# Mutating an antibody Fv against a DUF4224 domain-containing protein

Target sequence: MTQYLSRNELCELTGTPRRARQISWLTEQGWPFVVTVQGQIRVARAYHDKRLGISEHGTGRATRADVPLNLDAA

Starting Fv, numbered sequentially along each chain: VH: EVQLVESGGDLVKPGGSLKLSCAASRFTFSYFTMSWVRQTPDKRLEWVATIFGAGITTYYPDSVKGRFTISRDNAKNTLYLQMSSLRSEDTAMYYCARGLYGALAYWGQGTSVTVSS VL: DVVMTQTPLSLPVSLGDQASISCRSSQSLLDDYGDNNLHWYLQKPGQSPKVLMYKVSQRASGVSDRFSGSGSGTDFTLKISRVEAEDLGVYFCSQSQDMRYTFGAGTKLELK

Predicted structure:
């Protein structure tokens, strides 16, 4: 499982499959993200999980906690 | 811990209608995608509907599209499934599920729907 | 629709055995964000399904490290290193591409 949200998870978070609307939503809601040179939106999984209160169940952090999250590098 | 409780399952005749409810608690309901999945008598699992957190975007498989409507009331922490034009093939245990990581992470205990003459 | 094929459909074991369950998809589940959208569920007798593994190999909270998942693209495997009584039940694989879910037919893990 990657350190960034998948295509489906971005749709679920933002409520839309449309890339331009996803960017607008993330900006308006104050979510840290970057867009790669390939046009992919990078939202950190650890940030997402913390902000939405997901730490109570099957978090990826439980098995990969030794990999620090770097939001600036995304 | 996440809690999901389905209700509204019943015995109905073919062509009838039924509305299922799922009461959600112990998490911020509006943050999460919700789905309905059914288990038919042969124990197969079939996804029947998904709704995103804001309650606007929905998805259905072709088998129920046009007959089933998923909705949510985020003020009441409740998910709904309105079923119409019911067929014998819709007989199943209906589960409410909350999404995580693209999976169906939490499931309720189910409510039983039987469509029979 | 993406068709999910599980083998075997019934897997008789003795306690302490290793068990292996195969799941094959009709299309690649590797998306352009680098995730394989394949998940595993266990339904114990008389219970609802419960998530076991996310995205091939990520164990859900509380799942023993006796469970491991592997595979990519179209071929996936769930392994149990030492079967215990609490592992008995029906295992389902599922795909989640494009916000559409399909499930395998299930593999019943049962005592010989």
């Amino acid at each position: 499982m990657t350190q960034y949200l998948s295509r489906n998870e971005l749709c679920e978070l933002t409520g839309t499959p449309r890339r331009a609307r996803q960017i607008s939503w993330l900006t308006e809601q104050g979510w840290p993200f970057v867009v790669t040179v390939q046009g992919q939106i990078r939202v950190a999984r650890a940030y997402h999980d913390k902000r939405l209160g997901i730490s109570e169940h099957g978090t990826g952090r439980a098995t990969r906690a030794d990999v620090p999250l770097n939001l600036d590098a995304a | 811990e996440v809690q999901l409780v389905e209700s509204g399952g019943d015995l109905v005749k073919p062509g009838g209608s039924l509305k299922l409810s799922c009461a959600a608690s112990r998490f911020t309901f509006s943050y999460f995608t919700m789905s309905w999945v059914r288990q038919t008598p042969d124990k197969r699992l079939e996804w029947v509907a998904t709704i995103f957190g804001a309650g606007i975007t929905t998805y259905y498989p072709d088998s129920v599209k046009g007959r089933f409507t998923i909705s949510r009331d985020n003020a009441k922490n409740t998910l709904y499934l309105q079923m119409s034009s019911l067929r014998s093939e819709d007989t199943a245990m209906y589960y409410c599920a909350r999404g995580l990581y693209g999976a169906l992470a939490y499931w309720g205990q189910g409510t039983s729907v039987t469509v029979s003459s | 629709d993406v068709v999910m094929t599980q083998t075997p459909l019934s897997l008789p074991v003795s306690l302490g055995d290793q068990a292996s369950i195969s799941c094959r998809s009709s299309q690649s589940l590797l998306d352009d964000y680098g995730d394989n959208n394949l998940h595993w569920y266990l339904q114990k007798p008389g219970q609802s399904p419960k998530v076991l593994m996310y995205k091939v190999s990520q164990r859900a909270s509380g799942v023993s490290d006796r469970f491991s998942g592997s595979g990519s693209g179209t071929d996936f495997t769930l392994k149990i290193s030492r079967v215990e009584a609490e592992d008995l039940g029906v295992y389902f694989c599922s795909q989640s591409q494009d916000m559409r879910y399909t499930f395998g037919a299930g593999t019943k893990l049962e005592l010989k």

All structures were computed, and whether a mutation strengthened, weakened or preserved binding was predicted rather than measured.

## VH Thr33 to Asn, VH Leu100 to Met, VL Gln58 to Ile

In the starting design, our first incumbent, VH Thr33 lay against target Glu12, VH Leu100 against target Ile54, and VL Gln58 against target Met1. All told, the variant was predicted to bind far more weakly.

Each replacement kept its partner, and VH Asn33 hydrogen-bonded to Glu12, but VH Tyr101 lost target Asp49. These modest shifts did not explain so large a drop.

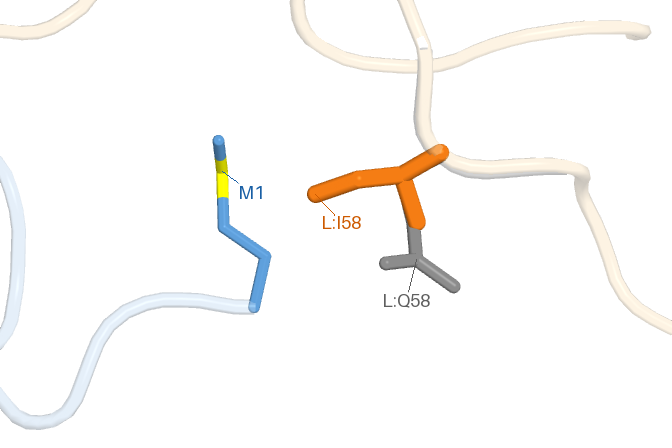
VL Gln58 to Ile beside target Met1, with the old side chain gray (overlaid on the new pose), the new orange and the target blue. Only one of the repeated predictions is pictured each time, with dashes for its possible hydrogen bonds; the text goes by what most predictions agree on, which may be fewer bonds.

## VH Phe32 to Gly, VH Tyr106 to Trp

VH Phe32, in CDR-H1, rested on target Ile54, while VH Tyr106 had no steady partner. Compared with the incumbent, these mutations were predicted to reduce affinity sharply.

Neither new residue engaged the target. Glycine probably cost a hydrophobic contact and loosened the loop, though the tryptophan may have contributed.

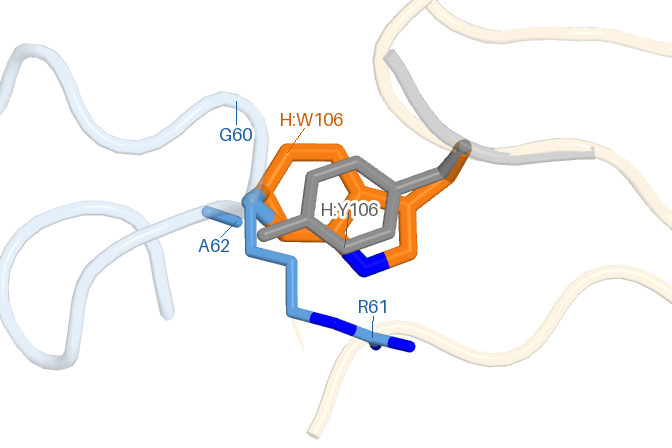
VH Tyr106 to Trp near target Gly60, Arg61 and Ala62, with the old binder overlaid.

## VL Asn37 to Glu, VL Gln58 to Ser

VL Asn37, in CDR-L1, made no lasting contact, and VL Gln58, in CDR-L2, touched target Met1. In the model, the pair rendered the binder stickier, and this variant became the incumbent.

VL Glu37 hydrogen-bonded to target Ser6, plausibly through its longer reach, and VL Ser58 stayed against Met1 while bonding to its backbone. VH Thr33 also gained a hydrogen bond to target Glu12, and VL Asp31 one to the backbone of target Arg7. Either mutation could have driven the gain.

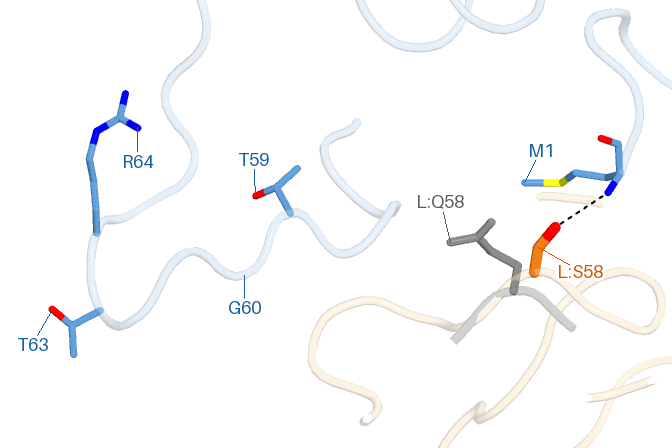
VL Gln58 to Ser with target Met1, Thr59 and Arg64.

## VH Gly99 to Ser, VL Ser96 to Asn

VH Gly99, in CDR-H3, had no steady contact; VL Ser96, in CDR-L3, bonded through its backbone to target Asn8. With these mutations adopted, the target was expected to be held more tightly, and both were carried forward.

VL Asn96 kept the backbone bond, and VH Ser99 merely grazed target Glu12. The contacts offered little explanation, although replacing glycine may have stiffened the loop.

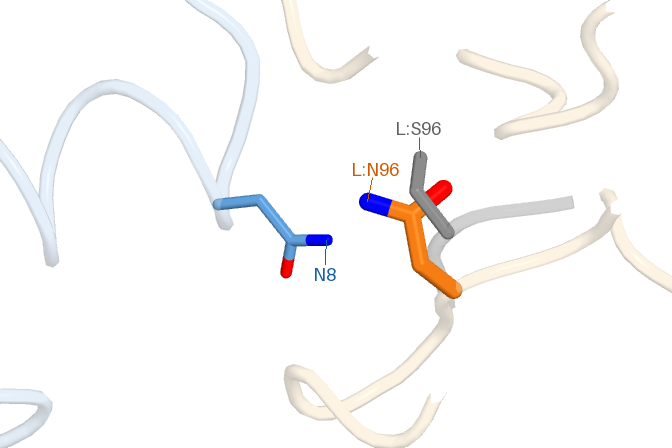
VL Ser96 to Asn beside target Asn8.

## VH Gly53 to Asn, VL Asn96 to Asp, VL Asp98 to Glu

VH Gly53, in CDR-H2, had no partner. VL Asn96 held its backbone bond to target Asn8, which VL Asp98 only brushed. Against the incumbent, predicted binding came out about even, so the incumbent stayed.

VH Asn53 bonded to the backbone of target Glu12 and Leu13, VL Asp96 added a bond to Asn8, and VL Glu98 remained peripheral. Perhaps the new hydrogen bonds only repaid the cost of displacing water.

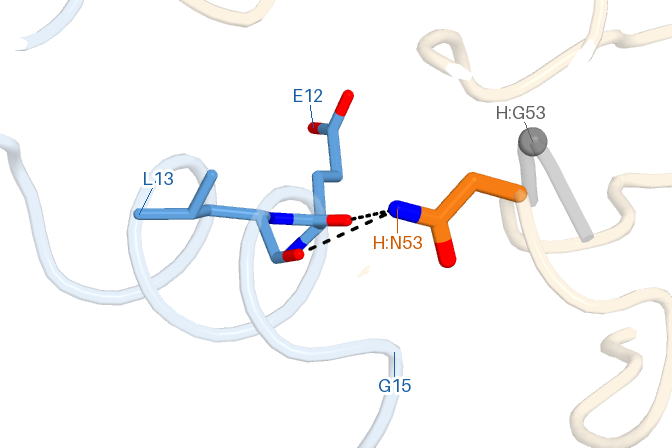
VH Gly53 to Asn with target Glu12, Leu13 and Gly15.

## VH Thr33 to Arg, VL Glu37 to Asp, VL Ser61 to Thr

VH Thr33 hydrogen-bonded to target Glu12, VL Glu37 engaged target Ser6 and Asn8, and VL Ser61 skimmed target Glu56 and His57. Overall, the variant was predicted to bind more weakly.

VH Arg33 formed a salt bridge with Glu12 and a hydrogen bond to Asn8, and VL Thr61 bonded to Glu56. However, the shorter VL Asp37 lost the Ser6 bond, and VL Met99 slipped from Glu12 to target Cys11. Lost reach or crowding by arginine may have outweighed the additions.

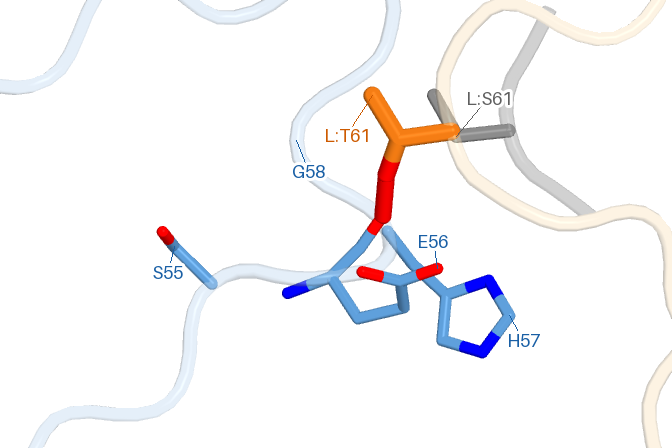
VL Ser61 to Thr beside target Ser55, Glu56 and His57.

## VH Gly53 to Asn, VH Ala54 to Asn

Neither of these CDR-H2 residues had a steady hold on the target. The double mutation was predicted to preserve affinity and was not kept.

VH Asn53 now only grazed target Glu12 and Leu13, and VH Asn54 grazed target Gly15. This edge of the interface seemed to accept polar side chains without rewarding them.

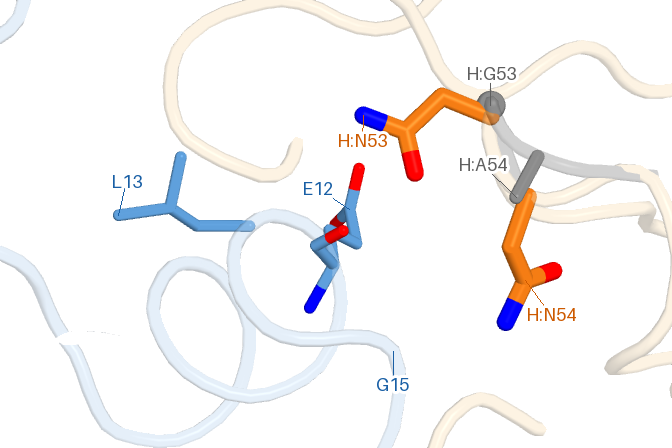
VH Gly53 to Asn and VH Ala54 to Asn near target Glu12, Leu13 and Gly15, with the old binder overlaid.

## VH Thr57 to Asn, VL Asp98 to Ala

VH Thr57, in CDR-H2, hydrogen-bonded to the backbone of target Gly15, and VL Asp98 brushed target Asn8. As modelled, the mutations left the binder about as sticky as before, and the incumbent stood.

VH Asn57 gave up the bond, and VL Ala98 stayed marginal. Apparently neither that bond nor the aspartate's charge mattered much.

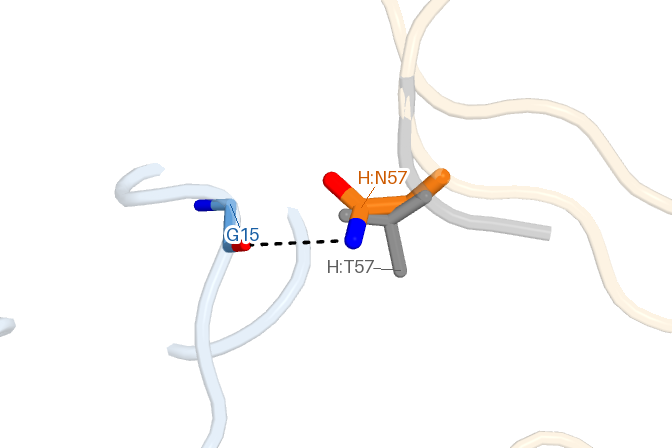
VH Thr57 to Asn beside target Gly15.

## VH Phe32 to Trp, VL Asp35 to Gln, VL Lys55 to Glu

VH Phe32 covered target Ile54, and VL Asp35 sat against target Ser6. VL Lys55 touched target Met1, bonded to Ser6 and formed a salt bridge with target Glu9. Had these mutations been adopted, the predicted hold would have been much weaker.

VH Trp32 extended to target Leu52, and VL Gln35 reached target Thr2 and the Tyr4 backbone. VL Glu55 paired with target Arg45 but lost the lysine's interactions and put a negative charge beside Glu9. That reversal was the likeliest culprit, though it was never tested alone.

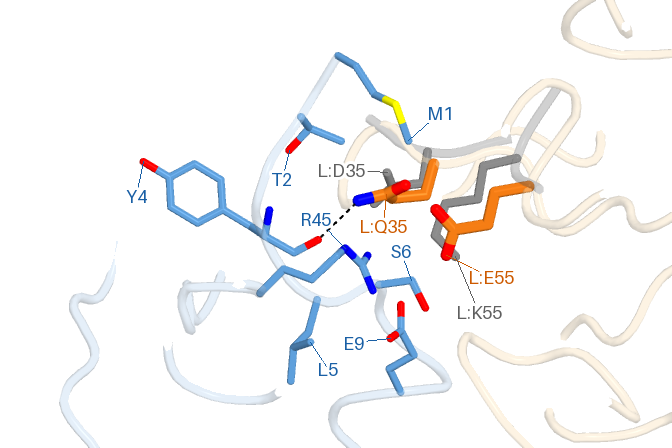
VL Asp35 to Gln and VL Lys55 to Glu with target Ser6, Glu9 and Arg45.

## VH Tyr31 to Leu, VH Ser99 to Gly

VH Tyr31 leaned on target Leu52, and VH Ser99, acquired earlier, lightly touched target Glu12. In predicted binding, the advantage went to the incumbent.

VH Leu31 still met Leu52, but the restored glycine made no contact and the pose shifted. VH Tyr101 no longer lay against target Glu56, whose backbone now bonded to VH Tyr106. Either the broad ring or the serine may have been steadying the original arrangement.

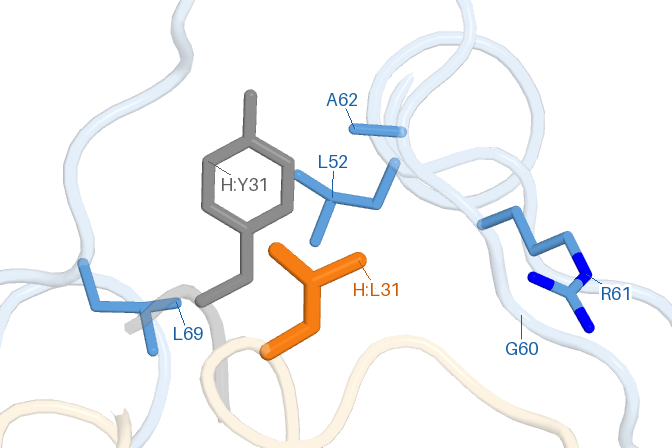
VH Tyr31 to Leu with target Leu52, Arg61 and Leu69.

## VH Phe52 to Leu, VH Tyr101 to Gln

VH Phe52 covered target Cys11, Glu12 and Gly15, where a helix ends. VH Tyr101 spanned target Met1, Arg45, Asp49 and Glu56, hydrogen-bonding to Asp49 and the Glu56 backbone. Taken together, the mutations gave far weaker predicted binding.

The variant could not be placed reliably, so its contacts were unknown. Removing both rings presumably sacrificed too much close-fitting surface.

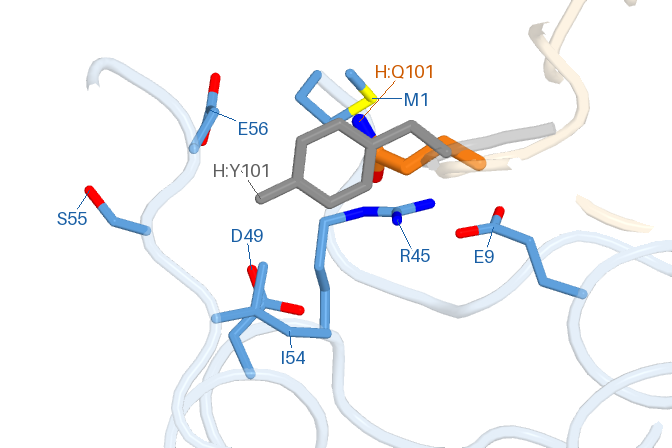
VH Tyr101 to Gln, overlaid on the earlier pose, near target Met1, Arg45, Asp49 and Glu56.

## VH Tyr101 to His, VL Asp98 to Phe

VH Tyr101 again started with that broad footprint in CDR-H3, and VL Asp98 with its glancing contact to target Asn8. These mutations were predicted to leave affinity roughly unchanged, and the incumbent remained.

VH His101 kept target Met1 and hydrogen-bonded to target Arg45, while VL Phe98 stayed peripheral. The tyrosine's bonds disappeared, as did the one from VL Lys55 to target Ser6, suggesting that these were dispensable and a smaller polar ring could serve.

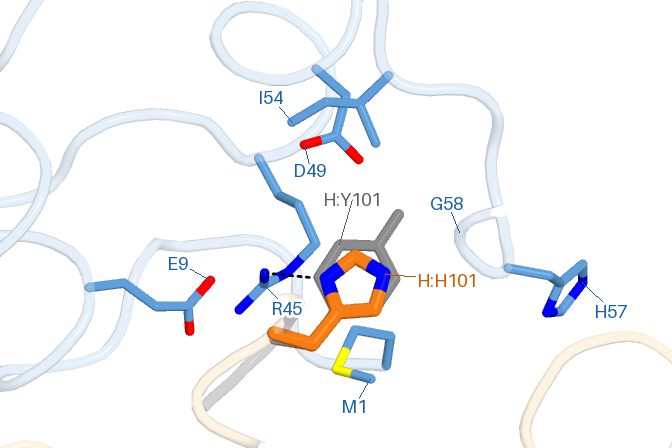
VH Tyr101 to His with target Met1, Arg45 and Asp49.

## VH Gly102 to Tyr, VL Tyr33 to Asn

VH Gly102 sat just within reach of target Glu9 and Glu12. VL Tyr33 nestled among target Arg7, Leu10, Gln40 and Ile41, between helix and strand, bonding to the Ile41 backbone. The calculation made this binder much less sticky.

No trustworthy pose emerged. Asparagine probably could not fill the tyrosine's niche, and a ring in place of glycine may have collided with the helix.

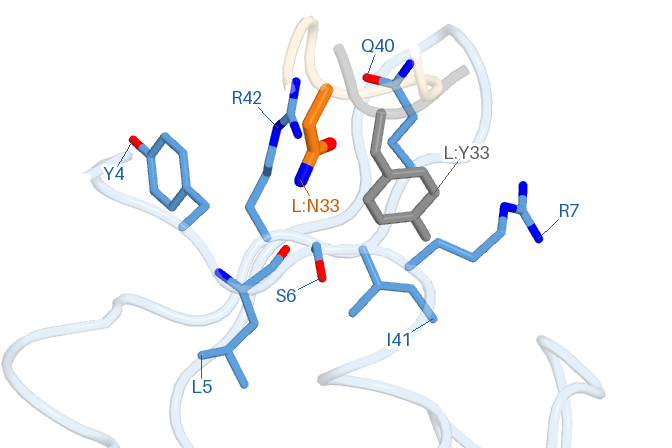
VL Tyr33 to Asn, overlaid on the earlier pose, near target Arg7, Gln40 and Ile41.

## VH Phe32 to Ala, VH Phe52 to Lys

VH Phe32 contacted target Ile54, and VH Phe52 lay over target Cys11, Glu12 and Gly15. With both replaced, the target was expected to be held far more loosely.

Again the binding mode was uncertain. Alanine was probably too small, and any attraction between lysine and Glu12 apparently could not make up for the missing rings.

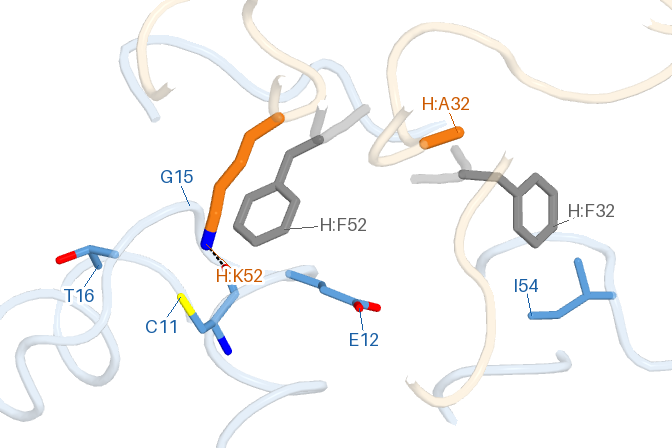
VH Phe52 to Lys and VH Phe32 to Ala with target Cys11, Glu12, Gly15 and Ile54.

## VL Asp31 to Val, VL Asp32 to Val, VL Asp98 to Gln

VL Asp32 formed a salt bridge with target Arg7 and a backbone bond to target Gln40. VL Asp31 grazed Arg7, and VL Asp98 grazed target Asn8. The computed comparison favored the incumbent by a wide margin.

The valines abandoned Arg7, and VL Tyr33 slid from Arg7 and Gln40 toward target Thr2, Tyr4 and Arg42. Since VL Gln98 stayed marginal at a previously tolerant position, stripping the acids from CDR-L1 was the probable cause.

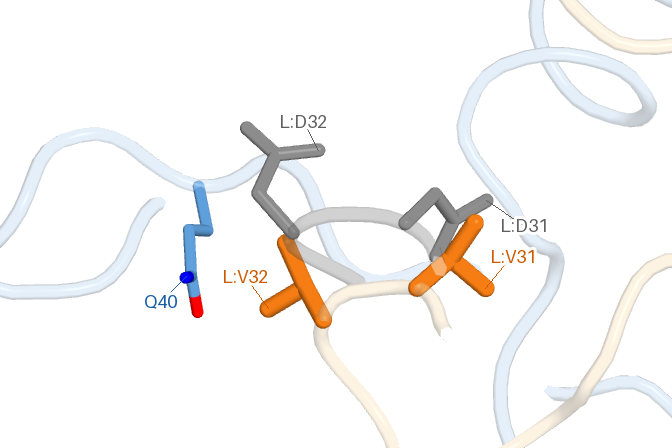
VL Asp32 to Val and VL Asp31 to Val near target Gln40, with the old binder overlaid.

## VH Ala54 to Asn, VH Thr57 to Ile, VL Asp98 to Glu

VH Ala54 had no partner, VH Thr57 bonded to the backbone of target Gly15, and VL Asp98 brushed target Asn8. All told, the variant was predicted to bind more strongly, and it became the incumbent.

VH Ile57 traded the hydrogen bond for nonpolar contact with target Thr16, which VH Phe52 now reached too. VH Asn54 and VL Glu98 made only light contacts, and each had appeared in a neutral variant. That pointed to the isoleucine without isolating it.

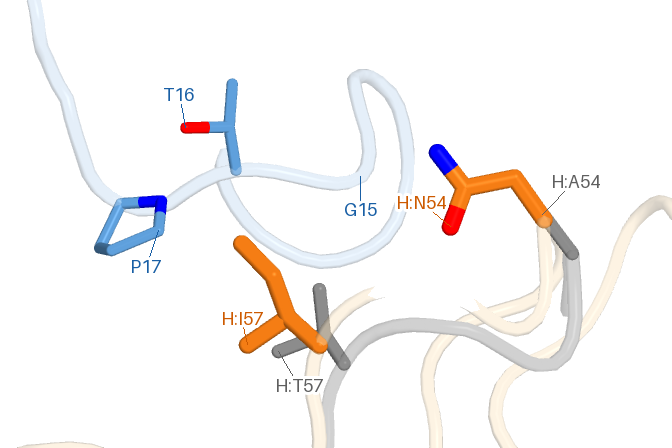
VH Thr57 to Ile and VH Ala54 to Asn beside target Gly15, Thr16 and Pro17.

## The resulting design and what this target wants

That last variant was the best overall, with a confidently modelled interface and far stronger predicted binding than the start. It carried VH Asn54, Ile57 and Ser99, and VL Glu37, Ser58, Asn96 and Glu98.

Final sequence: VH: EVQLVESGGDLVKPGGSLKLSCAASRFTFSYFTMSWVRQTPDKRLEWVATIFGNGIITYYPDSVKGRFTISRDNAKNTLYLQMSSLRSEDTAMYYCARSLYGALAYWGQGTSVTVSS VL: DVVMTQTPLSLPVSLGDQASISCRSSQSLLDDYGDNELHWYLQKPGQSPKVLMYKVSSRASGVSDRFSGSGSGTDFTLKISRVEAEDLGVYFCSQNQEMRYTFGAGTKLELK

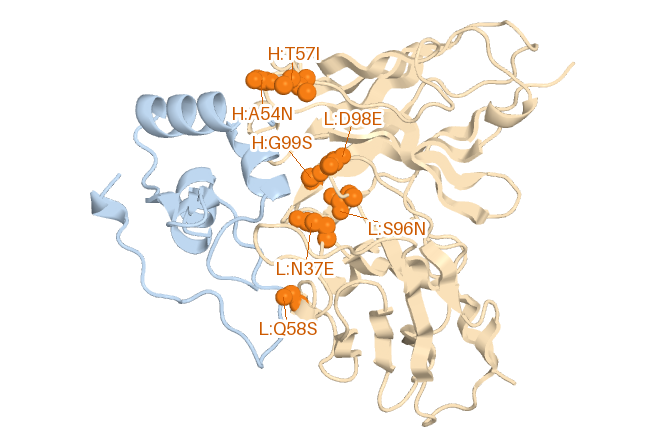
The final complex, target pale blue and binder pale orange, with side chains that differ from the start as orange spheres.

Although mutations always came in groups, the predictions favored keeping an aromatic scaffold: VH Phe32 on target Ile54, VH Phe52 over the helix end, VL Tyr33 between helix and strand, and tyrosine or histidine at VH 101 near target Met1 and Arg45. They also favored complementary charges, with VL Asp32 facing target Arg7 and VL Lys55 facing target Glu9.

Predicted gains came with a long acid at VL 37 reaching target Ser6, a small hydroxyl at VL 58 beside target Met1, a branched hydrophobe at VH 57 against target Thr16, and VH Ser99 paired with VL Asn96. VH 53, VH 54 and VL 98 appeared permissive. The models argued against removing the rings, neutralizing or reversing the paired charges, and probably adding bulk at VH 33 or VH 102. Extra hydrogen bonds did not reliably improve predicted binding.